# Mutational analysis of a minibinder designed against SsrA-binding protein

The target was SsrA-binding protein from Lactobacillus johnsonii.

Target sequence: MKQKADNLIAQNKKASHDYFIKETLEAGIALTGTEIKSIRARRINLRDGYVQIINGSAFLENVHISEYKEGNRYNHDPLRSRRLLLHKREIARLAGIQAQQGMAIIPLKVYLKHGFAKVLIGVGQGKKQYDKRQTIKKRDQDREIHRKYGI

Starting minibinder sequence: MSEYAREVIEEMEKYYKEMKEKNPNPNEEQKELMALFKETLEVLKSGDITEKKLKKVLKKLSKFHEENDGPNIELHKLIYFVGDQLEELEEQ

Folding the sequences together gives this model.
Amino acid sequence: MKQKADNLIAQNKKASHDYFIKETLEAGIALTGTEIKSIRARRINLRDGYVQIINGSAFLENVHISEYKEGNRYNHDPLRSRRLLLHKREIARLAGIQAQQGMAIIPLKVYLKHGFAKVLIGVGQGKKQYDKRQTIKKRDQDREIHRKYGI
Amino acid sequence: MSEYAREVIEEMEKYYKEMKEKNPNPNEEQKELMALFKETLEVLKSGDITEKKLKKVLKKLSKFHEENDGPNIELHKLIYFVGDQLEELEEQ
Repeated sequence: MKQKADNLIAQNKKASHDYFIKETLEAGIALTGTEIKSIRARRINLRDGYVQIINGSAFLENVHISEYKEGNRYNHDPLRSRRLLLHKREIARLAGIQAQQGMAIIPLKVYLKHGFAKVLIGVGQGKKQYDKRQTIKKRDQDREIHRKYGI
Repeated sequence: MSEYAREVIEEMEKYYKEMKEKNPNPNEEQKELMALFKETLEVLKSGDITEKKLKKVLKKLSKFHEENDGPNIELHKLIYFVGDQLEELEEQ
């Protein structure tokens, strides 16, 4: 019998482009029944996802999982915050990394093992400052307007 | 069995005991969840863990999860642990 292979559901190609990935961790993810069904149908988008550590727990944010069975009134919120399942030692380490400037924790892949979703998360250092550039551009515009017009 | 695996089983046993203590008059959903935890823990502690036994309990846990609302973090921990144990056996 062939050894069970991981079934790749989604990959975050933006993350690999935007970050130097320094290490990776595999995490479980706490899902609703409708969410796991949508993931099995590959209806998940990791593009803008990130991981936060809050009060000793890891959360996956800004990951879109489409509603299951279109028209169903009792479905999940596609963008809800989702708890990741990691060993407590790894959560503590990620909390320290989260505090470092220029460091991010990002979802890289989602795949199935034994019918359940796993998330490969990466510790990344940003290659580009363009997201910060949008913020800096607004600040520079505000300062320029104030300088020129006194408002 | 690894020290990590023993710690996980102990944590799940503690949760099971707490669930029983906090729900002395369980509804049908709670009864089913308690029975699933009990059955799964018996398999994990049996000293005779097989792929067949692990697949059986994993199927039951998956069905319960899909049929019930909301994420249950302890149920997920148990599911992922059973899945990890099954993967280890399959790699042998």

All structures and effects reported here were predicted by computer modelling, and none has been confirmed by experiment.

Round 1. The mutation L86I was made in helix 4 of the binder, where L86 rested against H114 in a target loop. It was predicted to be neutral, and the starting design remained the parent sequence. I86 touched the same histidine, suggesting that either of these similarly sized aliphatic side chains can serve here.

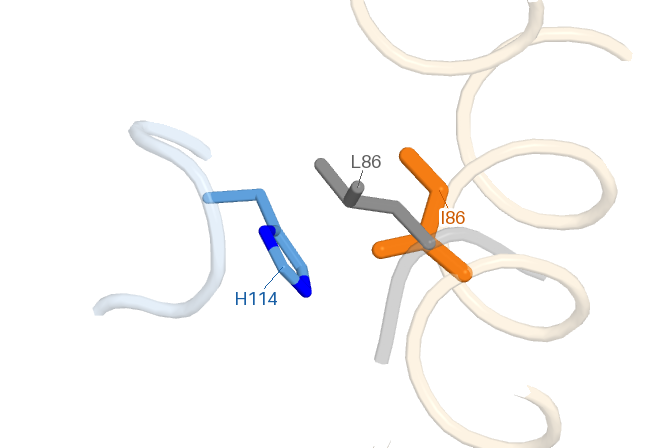
Binder mutation L86I beside target H114, with the old side chain in gray, the new one in orange and target residues in blue. Only one of the repeated predictions is pictured each time, with dashes for its possible hydrogen bonds; a bond that most other predictions lack is treated as absent in the text.

Round 2. H76V replaced a helix 4 histidine that lay against target loop residues A30 and L31 and formed a hydrogen bond with the L31 backbone. The substitution was predicted to be tolerated, with no real gain, and was not kept. V76 retained only the contact with A30. Valine has no polar side-chain group, so the hydrogen bond appeared dispensable, at least when a small residue took the place of histidine.

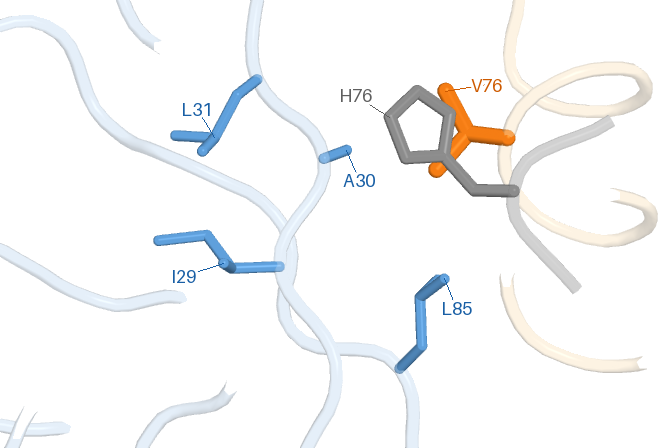
Binder mutation H76V with target residues I29, A30, L31 and L85.

Round 3. Binder residue E87, also in helix 4, lay against target K113 and formed a salt bridge with it. The mutation E87R gave a far poorer predicted binder and was discarded. The model could not place this variant on the target with confidence, so no new contacts could be assigned. The likely cause was the charge reversal, which would turn an attraction to the lysine into a repulsion.

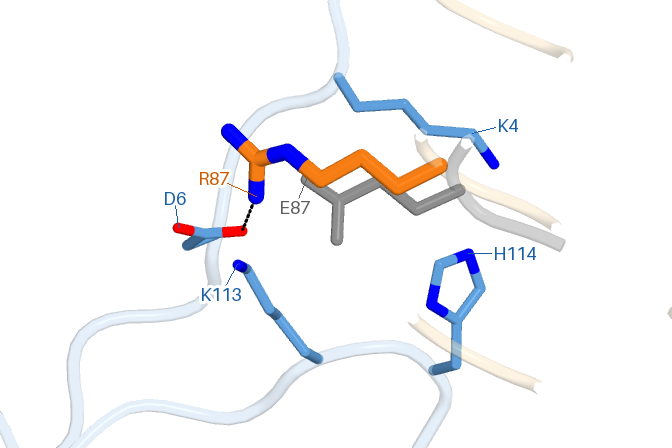
Binder mutation E87R with target residues K4, D6, K113 and H114.

Round 4. I73V shortened a helix 4 side chain that contacted R83 and L85 on a target strand. Its predicted effect was neutral, leaving the parent sequence unchanged. V73 still reached R83 but no longer touched L85, while binder loop residue P71 gained a contact with target R80. Valine keeps the branched, nonpolar character of isoleucine, which may have been enough for this site.

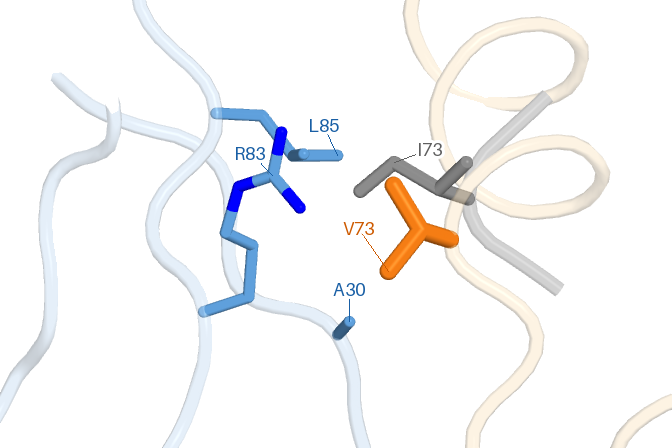
Binder mutation I73V with target residues A30, R83 and L85.

Round 5. S62G in helix 3 was combined with I79L in helix 4. Both original residues touched the aromatic side chain of target F116. Together the mutations were predicted to be tolerated but brought no advantage, and neither was retained. G62 made no consistent contact with the target, and L79 only grazed F116. Binder residues L58 and Y80 also bordered that ring in the parent sequence and may have covered it sufficiently.

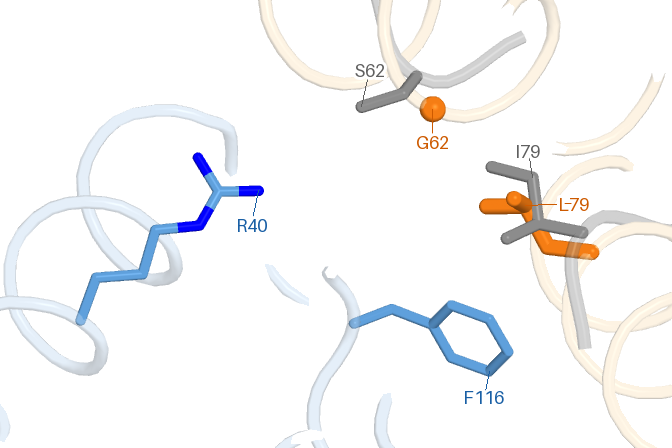
Binder mutations S62G and I79L with target residues R40 and F116.

Round 6. H76K and Y80F were introduced together in helix 4. H76 contacted target A30 and L31, with a hydrogen bond to the latter's backbone. Y80 lay against target G28, L85, F116, A117 and K118 and was hydrogen bonded to the backbones of I29 and A117. The double mutant was a poorer predicted binder and was set aside. K76 kept the A30 contact and the L31 hydrogen bond. F80 touched A27, G28, L85 and K118 but, lacking a hydroxyl, lost the backbone hydrogen bonds, along with the F116 and A117 contacts. Elsewhere, binder D69 gained a hydrogen bond to the target G33 backbone, binder P71 left target A30, and the binder's acidic D84 and E87 came close to the similarly charged target E26. Loss of the hydroxyl was a plausible cause, although the two mutations were not separated.

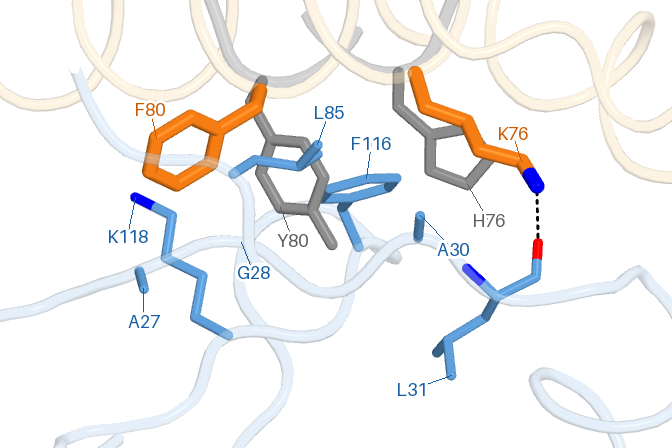
Binder mutations H76K and Y80F with target residues including A30, L31, L85, F116 and K118.

Round 7. H76Y was paired with I79P, altering both the histidine at the target's A30 and L31 and the isoleucine against its F116. This combination was predicted to be deleterious and was rejected. Y76 touched L85 instead and made no hydrogen bond to L31, while P79 stayed against F116. In binder helix 3, H65 gained contacts with target L31 and F116, and E66 gained a backbone-mediated hydrogen bond to target K37. However, binder P71 and I73 lost target A30 and R83, respectively. Proline may have distorted helix 4, or the larger tyrosine may have fitted badly, and the pairing did not distinguish these explanations.

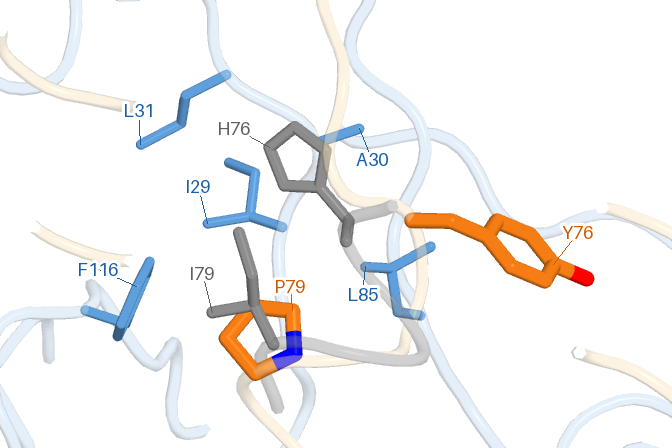
Binder mutations H76Y and I79P with target residues I29, A30, L31, L85 and F116.

Round 8. The single mutation H76W again replaced the binder histidine that contacted target A30 and L31. It was predicted to be damaging, and the parent sequence was retained. W76 preserved both contacts and the hydrogen bond to the L31 backbone, and it also reached F116, but binder P71 lost its contact with target A30. Since the small valine had been tolerated without that hydrogen bond, size probably mattered more than bonding here, with the bulky indole displacing the neighboring binder loop.

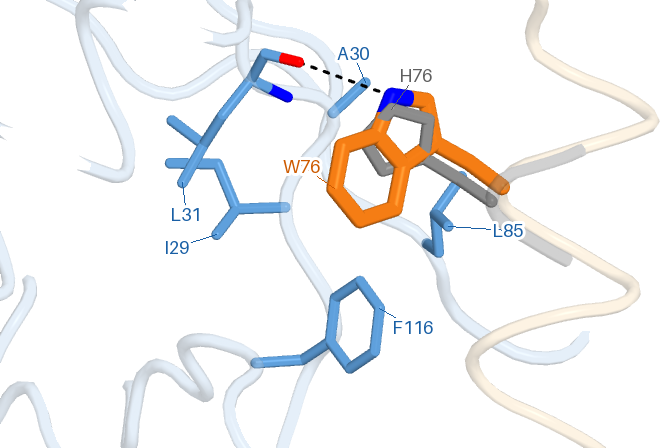
Binder mutation H76W with target residues I29, A30, L31, L85 and F116.

Round 9. Y80W exchanged the binder tyrosine that lay among target G28, L85, F116, A117 and K118 and bonded to the I29 and A117 backbones. The result was a poorer predicted binder, which was not carried forward. W80 contacted only A27, G28 and K118 and formed neither hydrogen bond. As with phenylalanine in round 6, the ring picked up A27 and lost F116 and A117. This suggested that the tyrosine hydroxyl holds the ring in place by bonding to the exposed backbone of the target's strands.

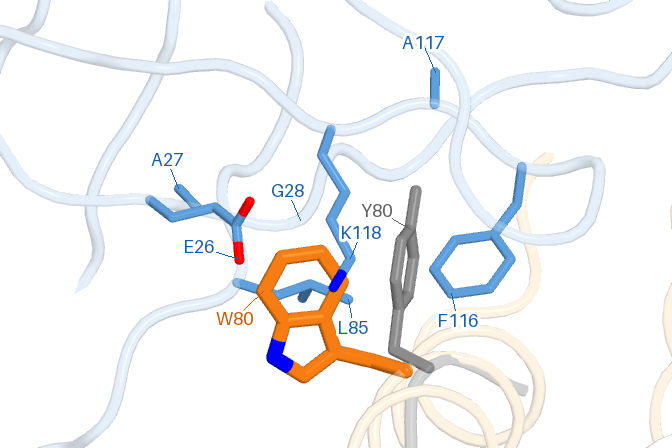
Binder mutation Y80W with target residues including A27, G28, L85, F116, A117 and K118.

Round 10. I73E placed an acidic residue where the binder's isoleucine had touched target R83 and L85. The mutation was predicted to be deleterious and was dropped. E73 formed a salt bridge with R83 but lost L85, and binder P71 lost target A30. Loss of L85 alone was an unlikely explanation, because V73 had lost it without penalty. The salt bridge may instead have failed to offset the cost of putting a flexible, charged side chain in a partly nonpolar site.

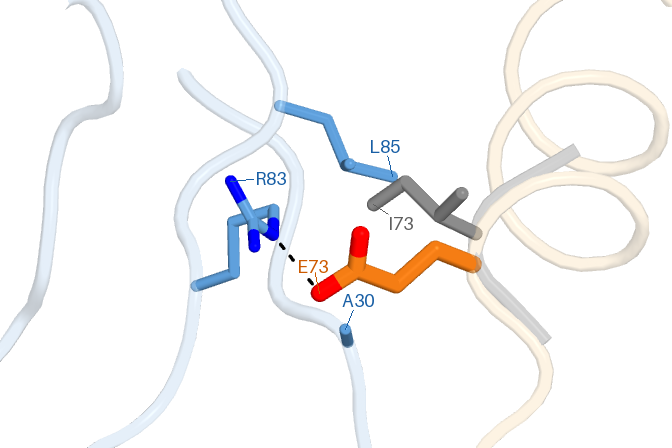
Binder mutation I73E with target residues A30, R83 and L85.

Round 11. G70S changed a glycine in the binder loop between helices 3 and 4 that made only marginal contact with target T32. It was predicted to be beneficial, and the variant became the parent sequence. S70 was likewise only in faint contact with T32, but its neighbors made new interactions. Binder N68 formed a backbone-to-backbone hydrogen bond with target G33, binder P71 reached target L31, and binder E66 settled against target R40. Serine is less flexible than glycine and may have favored a loop conformation that matched the target.

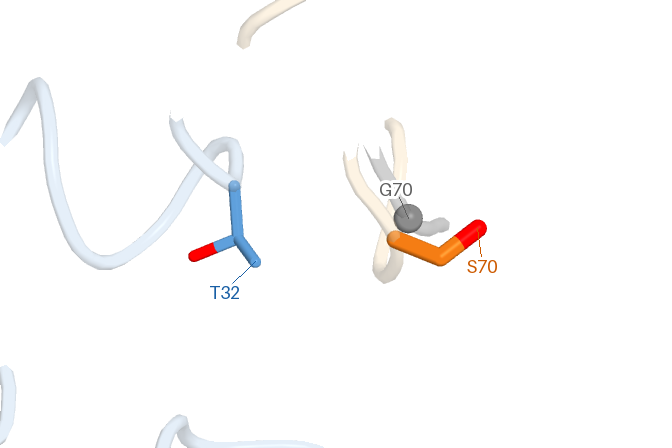
Binder mutation G70S beside target T32.

Round 12. I73L was made in the new parent sequence, in which binder I73 touched only target R83. The variant was a poorer predicted binder and was not adopted. L73 contacted both R83 and L85, while binder E66 lost its close packing with target R40. The contacts gave no clear explanation. Across the substitutions at position 73, however, only valine was tolerated, pointing to a possible preference for side chains branched at the beta carbon.

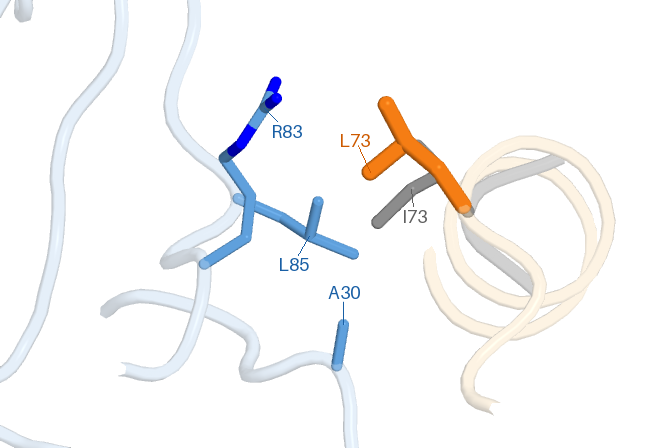
Binder mutation I73L with target residues A30, R83 and L85.

Round 13. In helix 1 of the binder, Y4 lay against target H87 and formed a hydrogen bond with it. Y4R was predicted to be advantageous and joined G70S in the parent sequence. R4 had no persistent contact with the target, and the only gain was between binder E91 and target K2. These changes did not readily account for the improvement, but they indicated that the interaction with H87 was not required.

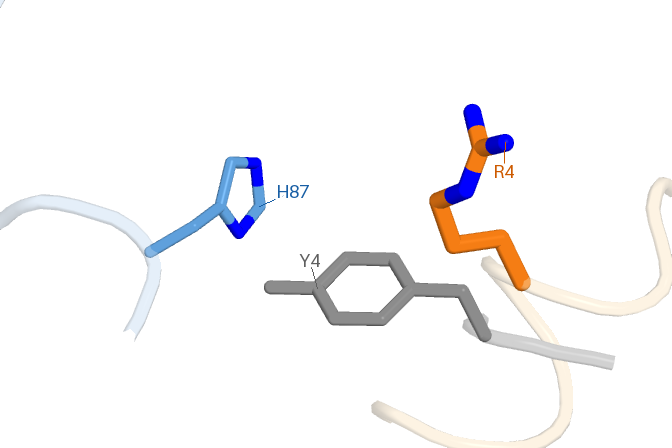
Binder mutation Y4R beside target H87.

Round 14. E66F in helix 3 was combined with I73V in helix 4. Binder E66 formed a salt bridge with R40 on a target helix, and I73 touched target R83. The pair was predicted to be severely damaging, so the parent sequence stood. F66 lay against I36 and R40 with no polar interaction, and V73 kept R83. Binder Y80 gained a contact with target F116, whereas binder L58, D69 and E91 lost target F116, Y74 and K2, respectively. I73V had been neutral in an earlier background, making E66F the likelier cause, perhaps because a bulky ring deprived R40 of a polar partner.

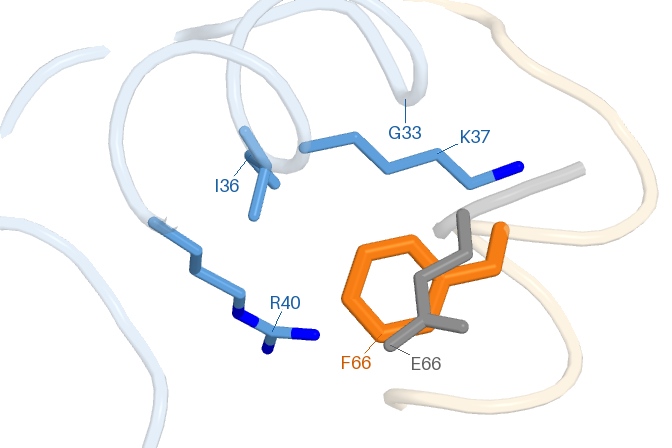
Binder mutation E66F with target residues G33, I36, K37 and R40.

Round 15. E66Q and N68I were made together, at the helix 3 glutamate paired with target R40 and the loop asparagine whose backbone bonded to that of target G33. The double mutant was a better predicted binder and became the parent sequence. Q66 replaced the salt bridge with a hydrogen bond to R40 and also lay against K37. I68 kept the G33 hydrogen bond, which does not involve the side chain. Binder E67 gained a salt bridge with target K37, and the contact between binder E91 and target K2 was lost. Glutamine may have satisfied R40 while allowing E67 to pair with K37, but the benefit could not be assigned to either mutation alone.

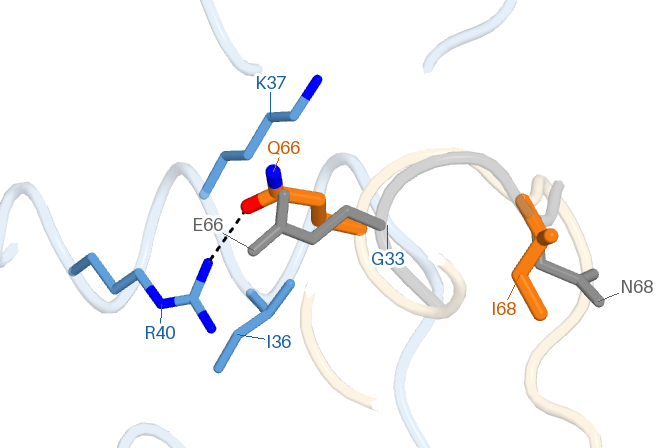
Binder mutations E66Q and N68I with target residues G33, I36, K37 and R40.

The best design came from round 15 and carried Y4R, E66Q, N68I and G70S. It was a far better predicted binder than the starting design, and its interface was modelled with confidence.

Final sequence: MSERAREVIEEMEKYYKEMKEKNPNPNEEQKELMALFKETLEVLKSGDITEKKLKKVLKKLSKFHQEIDSPNIELHKLIYFVGDQLEELEEQ

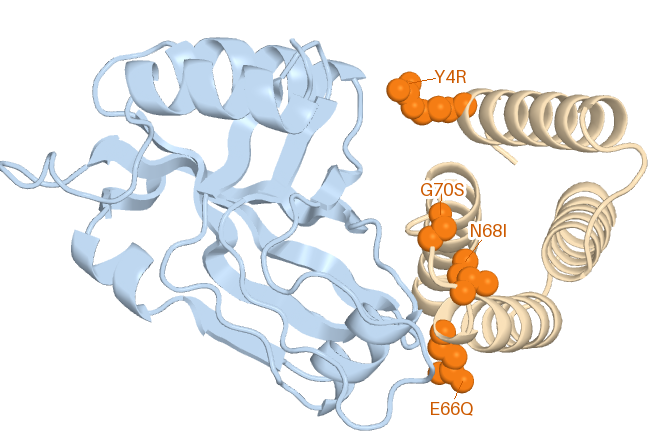
The final complex, with the target in pale blue, the binder in pale orange and the side chains that differ from the starting design as orange spheres.

Overall, the predictions favored an interface carried by binder helices 3 and 4 and the loop between them. Helix 4 was best served by tyrosine at position 80, bonded to the target I29 and A117 backbones, and by an acidic residue at 87 opposite target K113. The model also preferred histidine or the smaller valine at 76, beside target A30, and isoleucine or valine at 73, against target R83. Aliphatic residues at 58, 79 and 86 covered target F116 and H114.

In helix 3 and the loop, the predictions favored a polar partner for target R40 at position 66 and serine over glycine at 70. In the final model, binder E67 paired with target K37, binder H65 and I68 bonded to the target backbone at L31 and G33, and binder P71 lay across target A30 to T32. The predictions argued against a positive charge at 87, tryptophan at 76 or 80, and glutamate or leucine at 73. With less certainty, because they were tested only in pairs, they also disfavored phenylalanine at 66 or 80, lysine or tyrosine at 76, and proline at 79.